Substitutions in a minibinder against a Sulfuricurvum peroxiredoxin

The starting design was a 67-residue, three-helix minibinder set against a peroxiredoxin family protein from Sulfuricurvum sp. The structures and binding changes described here were all computed predictions, not measurements.

Target sequence: MSRLEEWKSAPWFKMRSFQGDDINLDAYRGRYVLLSFYRYASCPFCNLRVHESIQKNDYFRSLGLEMIAVFQSPDDKLAEYVGKQPLNYPIIGDPDLQLYRLYRVETSWIGLLKAFLFRPHKILTSVFLRGFFPGSIENEIQRLPADFLINPQGKIEIAYYGKDIGDHIAYETIENVLRNDIIES

Starting binder: NLPDFSKMTPAEIHAKMREDAEAGKIDSPEMVLLYYRFYYRALYKQDPNSPMLKYVKLIIDAIERQL

Computed backbone of the complex, before any changes:
């Protein structure tokens, strides 16, 4: 299975969020969407990234972006871990990995190790400073993150496939796209 | 031929793991598990109260359950 191509239509879906809302990708036409694939609900790197995204959400919404997160954990595990954060955007529990298959989200054993080797600061920040200690693990521990920036016409503008378990698209990359679009509009 | 990790500190094992990962020598879940186990053992010898031990143990246990 090959990765999704940029400038092609984002695969359509309709799912229920952890918060109880129906999330239909077509309803986002007219705005940018950052669709982010995470690992399991208790993952320290995932919780750190969600924490950061919550803090930046109002700013990115002001630039025309909506965020959606997908986890490979069911809703009860989301409630136990990442769902305890003050969430201000939808999180979808996808324990059957339907969206992961649809978006060709990858796994890598070496990618699991690389975060330990090359991202020790994020381990310290997430676990020991923020207290995001790992708990139960649902589905694949070697799941890599992925981020898809979907434009207002429903096309994938950026398909970012993470290289290790802590590798998400840089916020600066997203901001640059949004700001350039505002300037040109 | 794996190096004799029994004589290495956690920092030395971590550096060797980085070197081997960059060289493409770590390409299986069994190798990943082996390196985590050696790191855990060396860390325990150096500091049995390190909070990093619990973190590494959770990773080792999760890999073992999937294999």
């Amino acid at each position: 299975m090959s990765r999704l191509e940029e400038w092609k239509s984002a695969p359509w879906f309709k799912m229920r969020s952890f918060q109880g809302d129906d999330i239909n990708l077509d309803a986002y036409r007219g705005r940018y969407v950052l669709l982010s694939f995470y690992r399991y609900a208790s993952c320290p790197f995932c919780n750190l990234r969600v924490h950061e995204s919550i803090q930046k959400n109002d700013y990115f919404r002001s630039l025309g972006l909506e965020m959606i997160a997908v986890f490979q954990s069911p809703d009860d595990k989301l409630a136990e871990y990442v769902g305890k954060q003050p969430l201000n955007y939808p999180i979808i529990g996808d324990p059957d990995l339907q969206l992961y298959r649809l978006y060709r989200v990858e796994t890598s054993w070496i990618g699991l190790l690389k975060a330990f080797l090359f991202r020790p600061h994020k381990i310290l920040t997430s676990v020991f400073l923020r207290g995001f200690f790992p708990g139960s693990i649902e589905n694949e521990i070697q799941r890599l993150p992925a981020d898809f920036l979907i434009n207002p016409q429903g096309k994938i503008e950026i398909a970012y496939y993470g290289k290790d378990i802590g590798d998400h698209i840089a916020y600066e990359t997203i901001e640059n796209v949004l700001r350039n679009d505002i300037i040109e509009s | 031929n794996l190096p004799d990790f029994s004589k290495m500190t956690p920092a030395e094992i971590h550096a060797k793991m980085r070197e081997d990962a960059e060289a493409g020598k770590i390409d299986s879940p069994e190798m990943v598990l082996l390196y985590y186990r050696f790191y855990y053992r060396a860390l325990y010898k150096q500091d049995p109260n390190s909070p990093m031990l619990k973190y590494v143990k959770l990773i080792i246990d999760a890999i073992e359950r999937q294999l």

The binder sat on a largely hydrophobic surface. Its first helix covered target F116, L117 and F118, while the following loop and second helix met target W109, I110, L113 and F116. Its third helix ran from target I123, V127 and F128 past F133 and P134 to I141 and Q142. Each variant was compared with the parent sequence, meaning the best design up to that point.

1. The binder with I26R was predicted to bind less avidly than the parent sequence and was set aside. In the binder's loop, I26 had rested against target I110 and L113. The variant could not be placed reliably, but a charged side chain probably suited these aliphatic neighbours poorly.

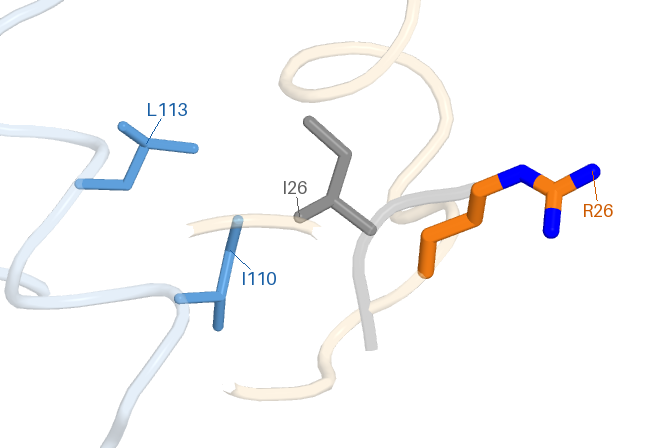
I26R laid onto the parent's pose, with the old side chain gray, the new one orange, and target I110 and L113 blue. These views use one predicted model apiece and draw its polar contacts as dashes; the text follows the consensus of the predictions, so the two can differ.

2. Modelled together, R18H and E22Y in helix 1 appeared to impair binding severely and were dropped. Binder R18 had lain against target L117 and F118, and E22 against F118. Rings may have fitted worse than these flexible chains, but no dependable structure emerged, and neither substitution could be blamed individually.

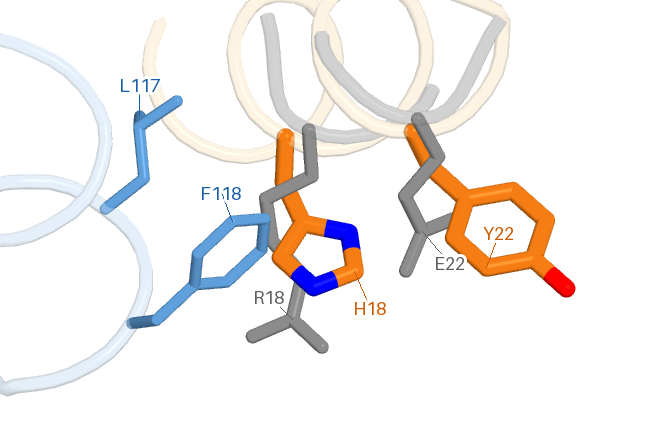
R18H and E22Y beside target L117 and F118.

3. The H14Q variant was predicted to engage the target about as strongly as the parent sequence, so histidine stayed. In helix 1, glutamine preserved contact with target F116 and L117 but lost the hydrogen bond to the F116 backbone. Elsewhere, binder V56 gained contact with F116 as M17 lost it. The hydrogen bond therefore seemed dispensable, or its loss was offset.

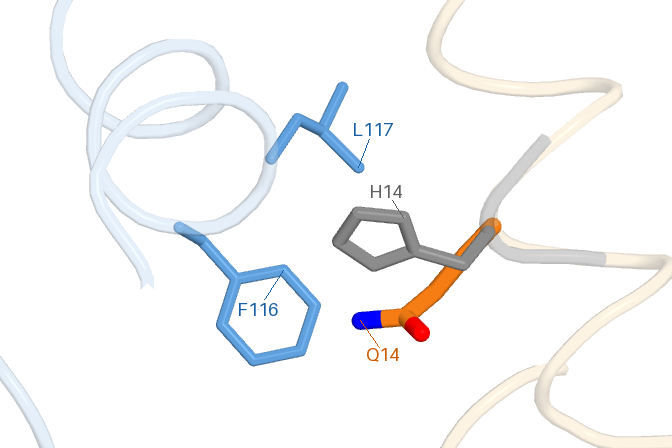
H14Q beside target F116 and L117.

4. The binder bearing R65W was computed to engage less tightly than the parent sequence and was discarded. In helix 3, R65 had only grazed target I137. That marginal contact did not explain the decline, and the variant's placement was uncertain.

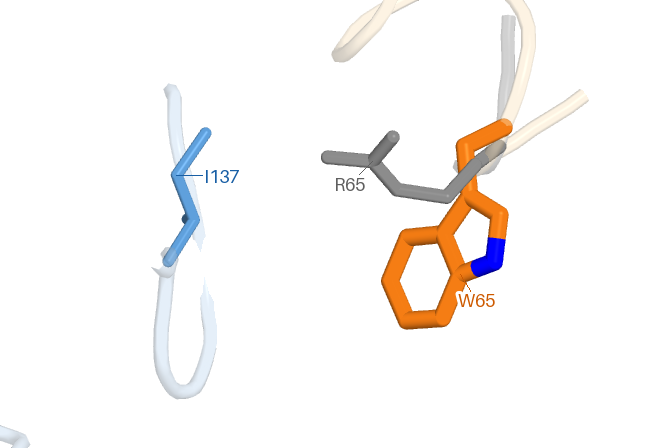
R65W near target I137.

5. The binder with Y35A was expected to bind more avidly and became the parent sequence. The tyrosine in helix 2 had made no consistent target contact, whereas alanine touched target L113. Removing the bulky ring may have let the helix settle against that leucine, although binder M17 lost contact with target F116.

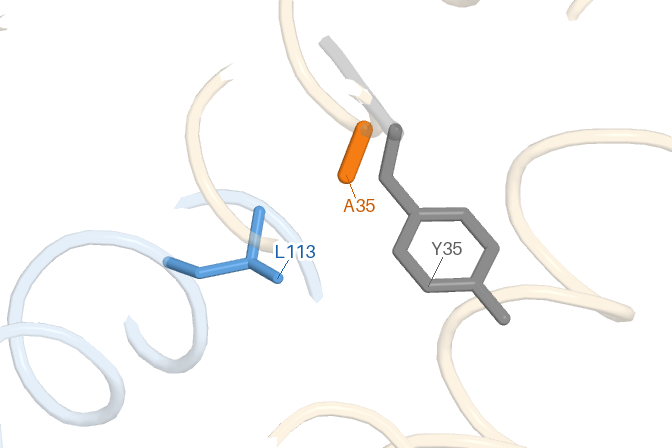
Y35A beside target L113.

6. When modelled, R18M appeared to impair binding greatly, and arginine was retained. In this parent, R18 in helix 1 had contacted target L117 and F118 and hydrogen-bonded to the L117 backbone. Methionine kept the nonpolar contacts but lost the bond, and a new contact between binder A62 and target I137 did not compensate. This suggested that arginine's polar tip mattered even on a greasy surface.

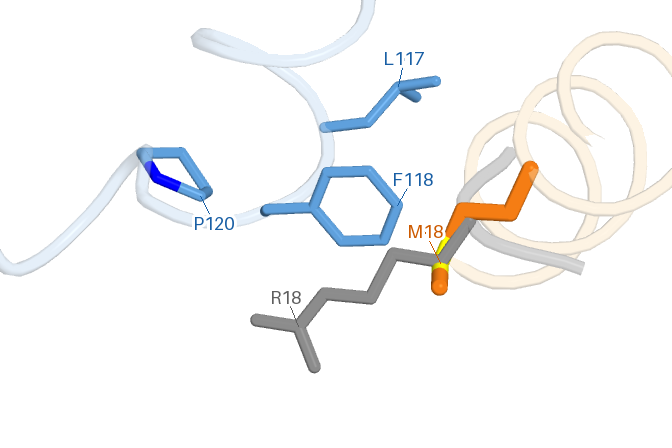
R18M with target L117, F118 and P120.

7. The variant with P29R and Y36S, both in helix 2, was predicted to engage far less strongly than the parent sequence and was rejected. Binder P29 had leaned on target W109, while Y36 had touched L112, L113 and F116 and hydrogen-bonded to the L112 backbone. Serine probably lacked the reach to do likewise, but the modelled arrangement was unreliable, and either substitution could have been responsible.

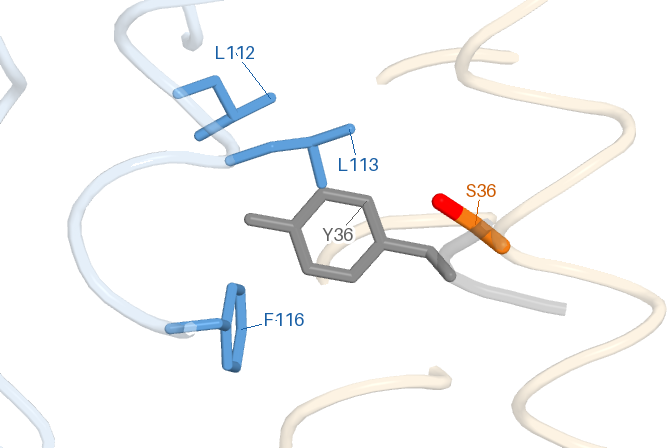
Y36S with target L112, L113 and F116.

8. The binder bearing I26Q was computed to engage far less tightly than the parent sequence, which stood. The loop isoleucine had contacted target I110 and L113, and with glutamine the binder found no convincing position. As a neutral polar residue also fared badly here, lost hydrophobic contact seemed a better explanation than charge alone.

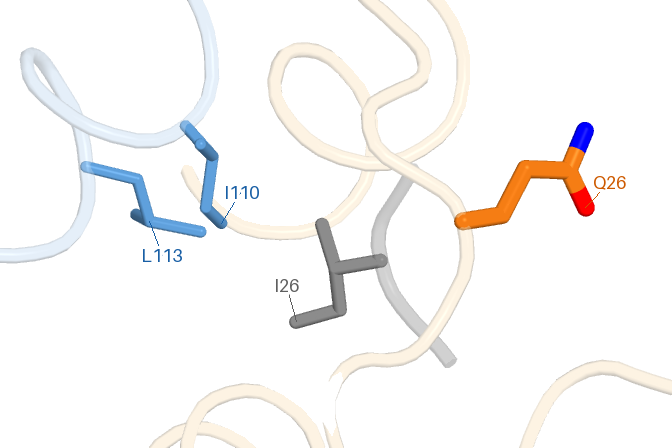
I26Q laid onto the parent's pose beside target I110 and L113.

9. The binder with A21V and N49D was expected to bind more avidly than the parent sequence, and both substitutions were carried forward. In helix 1, A21 had only brushed target I110, L117 and F118, whereas the larger valine nestled against K114 and L117. Binder K54 also gained contact with target F133. Loop position 49 had no lasting target contact before or after, making a better fit at 21 the likelier cause, though neither substitution was tested alone.

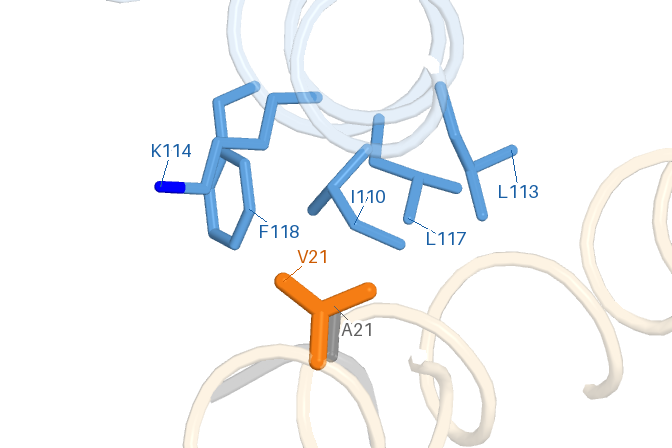
A21V among target I110, L113, K114, L117 and F118.

10. Modelled as a pair, E22Y and P29F appeared to weaken binding sharply and were not kept. Binder E22 in helix 1 had met target F118, and P29 in helix 2 had met W109. Aromatic rings can stack favorably, but these may have lacked room. No trustworthy structure was available to show whether either did.

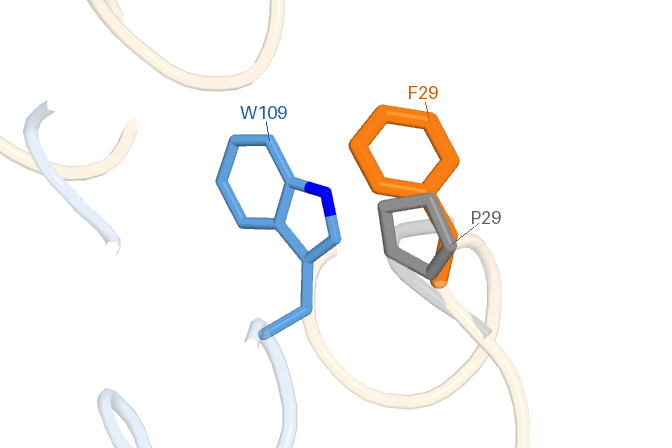
P29F beside target W109.

11. The I59K variant was predicted to engage far less strongly than the parent sequence and was abandoned. Isoleucine in helix 3 had sat against target I141, whereas lysine only skimmed target L112 and I165. Binder Q66 also lost its hydrogen bond to target Q142. The likely cost was trading a hydrophobic contact for a charge in nonpolar surroundings.

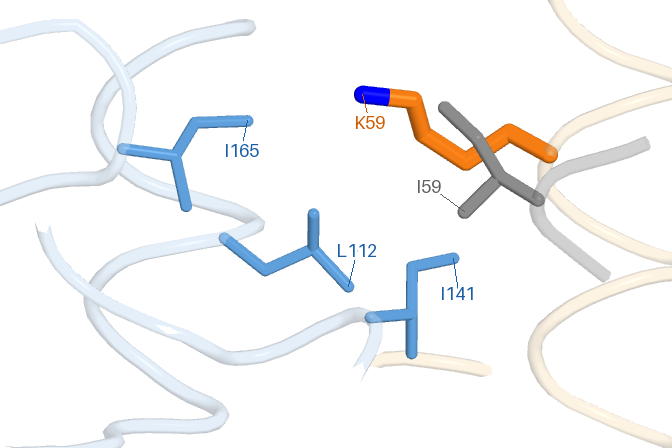
I59K with target L112, I141 and I165.

12. The binder bearing E22K and I63Y was computed to engage less tightly than the parent sequence, so neither was adopted. Lysine in helix 1 maintained glutamate's contact with target F118. In helix 3, I63 had touched target W109 and L112, but tyrosine kept only W109. This pointed to a poorer fit at 63, without excluding an effect of the charge reversal at 22.

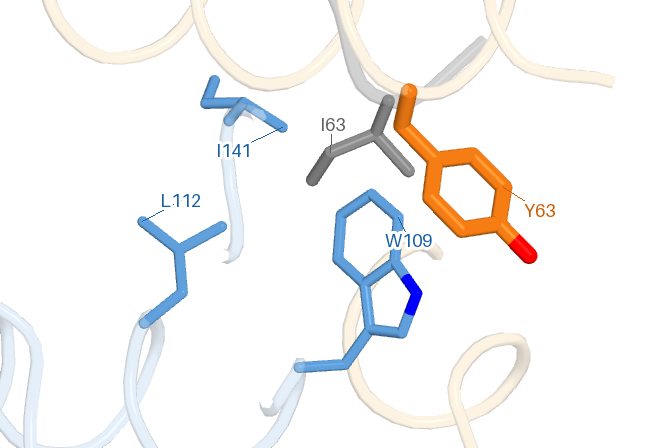
I63Y with target W109, L112 and I141.

13. The binder with K54Q was expected to bind about as avidly as the parent sequence, which was retained. Lysine in helix 3 had lain against target F133, while glutamine made no persistent contact. That interaction apparently contributed little.

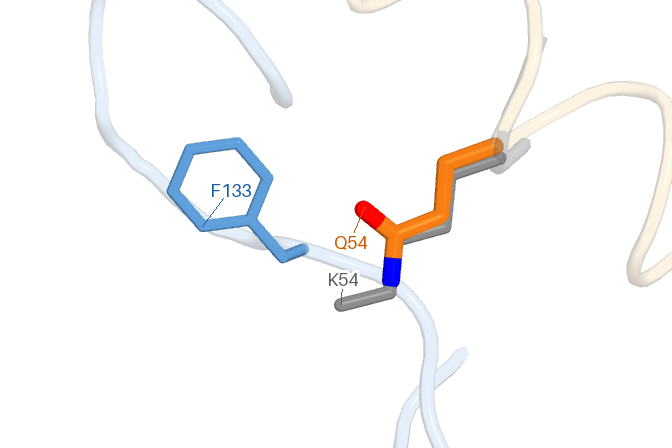
K54Q near target F133.

14. In the model, I26S with Q66L appeared to impair binding heavily, and both were dropped. Binder I26 in the loop had touched target L113. In helix 3, Q66 had contacted target W109 and I141 and hydrogen-bonded to Q142 and the I141 backbone, bonds a leucine side chain cannot make. The variant had no well-defined placement, and given the earlier polar substitutions at 26, serine alone might have explained the loss.

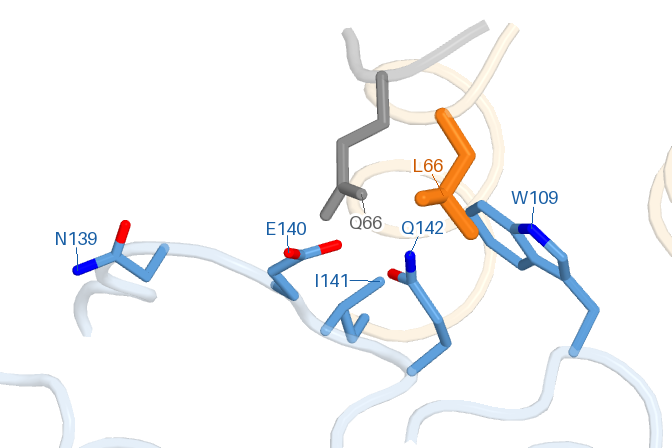
Q66L laid onto the parent's pose with target W109, N139, E140, I141 and Q142.

15. The L58K variant was predicted to engage more strongly and became the parent sequence. Leucine in helix 3 had contacted target P134. Lysine kept that contact, reached G135 and hydrogen-bonded to its backbone. Meanwhile, binder Q66 exchanged its bond to target Q142 for one to the N139 backbone. Lysine plausibly suited this target loop because its hydrocarbon stem could cover the proline while its amine found a polar partner.

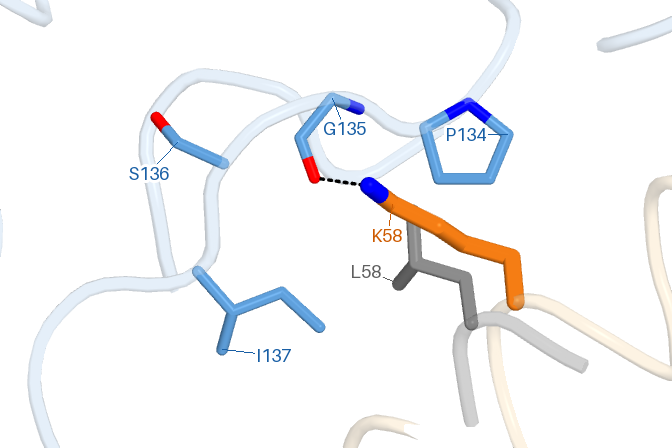
L58K along target P134, G135, S136 and I137.

16. The binder bearing F38N was computed to engage about as tightly as the parent sequence and was not carried forward. Neither residue at this helix 2 position made sustained target contact, which probably explained the indifference.

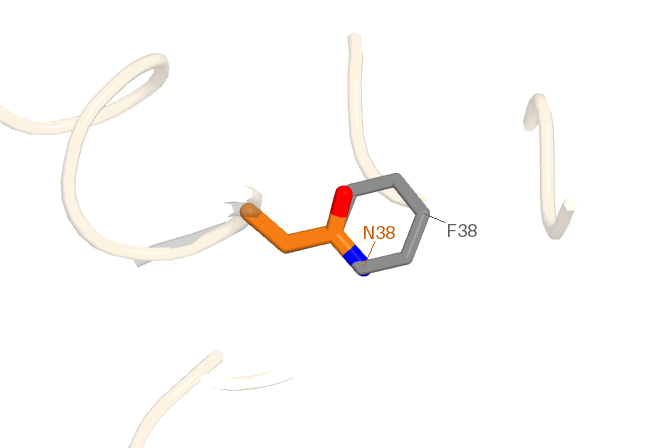
F38N, with no target residue close enough to be drawn.

The best design overall came from variant 15 and carried A21V, Y35A, N49D and L58K. It was predicted to bind far better than the starting design, with a confidently modelled interface.

Final binder: NLPDFSKMTPAEIHAKMREDVEAGKIDSPEMVLLAYRFYYRALYKQDPDSPMLKYVKKIIDAIERQL

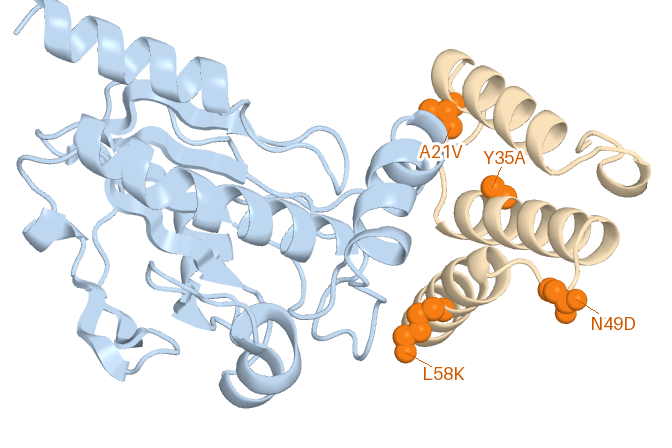
The final complex, with the target pale blue, the binder pale orange, and side chains that differ from the start as orange spheres.

Against this target, the predictions favored closely fitting aliphatic side chains on the binder: I26 against target I110 and L113, a small A35 against L113, and I59 against I141. Paired substitutions gave less direct support to binder V21 near target L117, P29 and I63 near W109, and Y36 across L113 and F116.

They also favored long hydrogen-bond donors within reach of the target backbone, namely binder R18 near target L117 and K58 at G135, although the R18 bond was not seen in every model, including the final one. Binder Q66 made backbone bonds too, but was never tested alone. Binder positions 14, 38 and 54 tolerated the substitutions tried. The changes to avoid were polar residues at 26, lysine at 59, methionine at 18, tryptophan at 65 and, less certainly, large rings at 22, 29 and 63.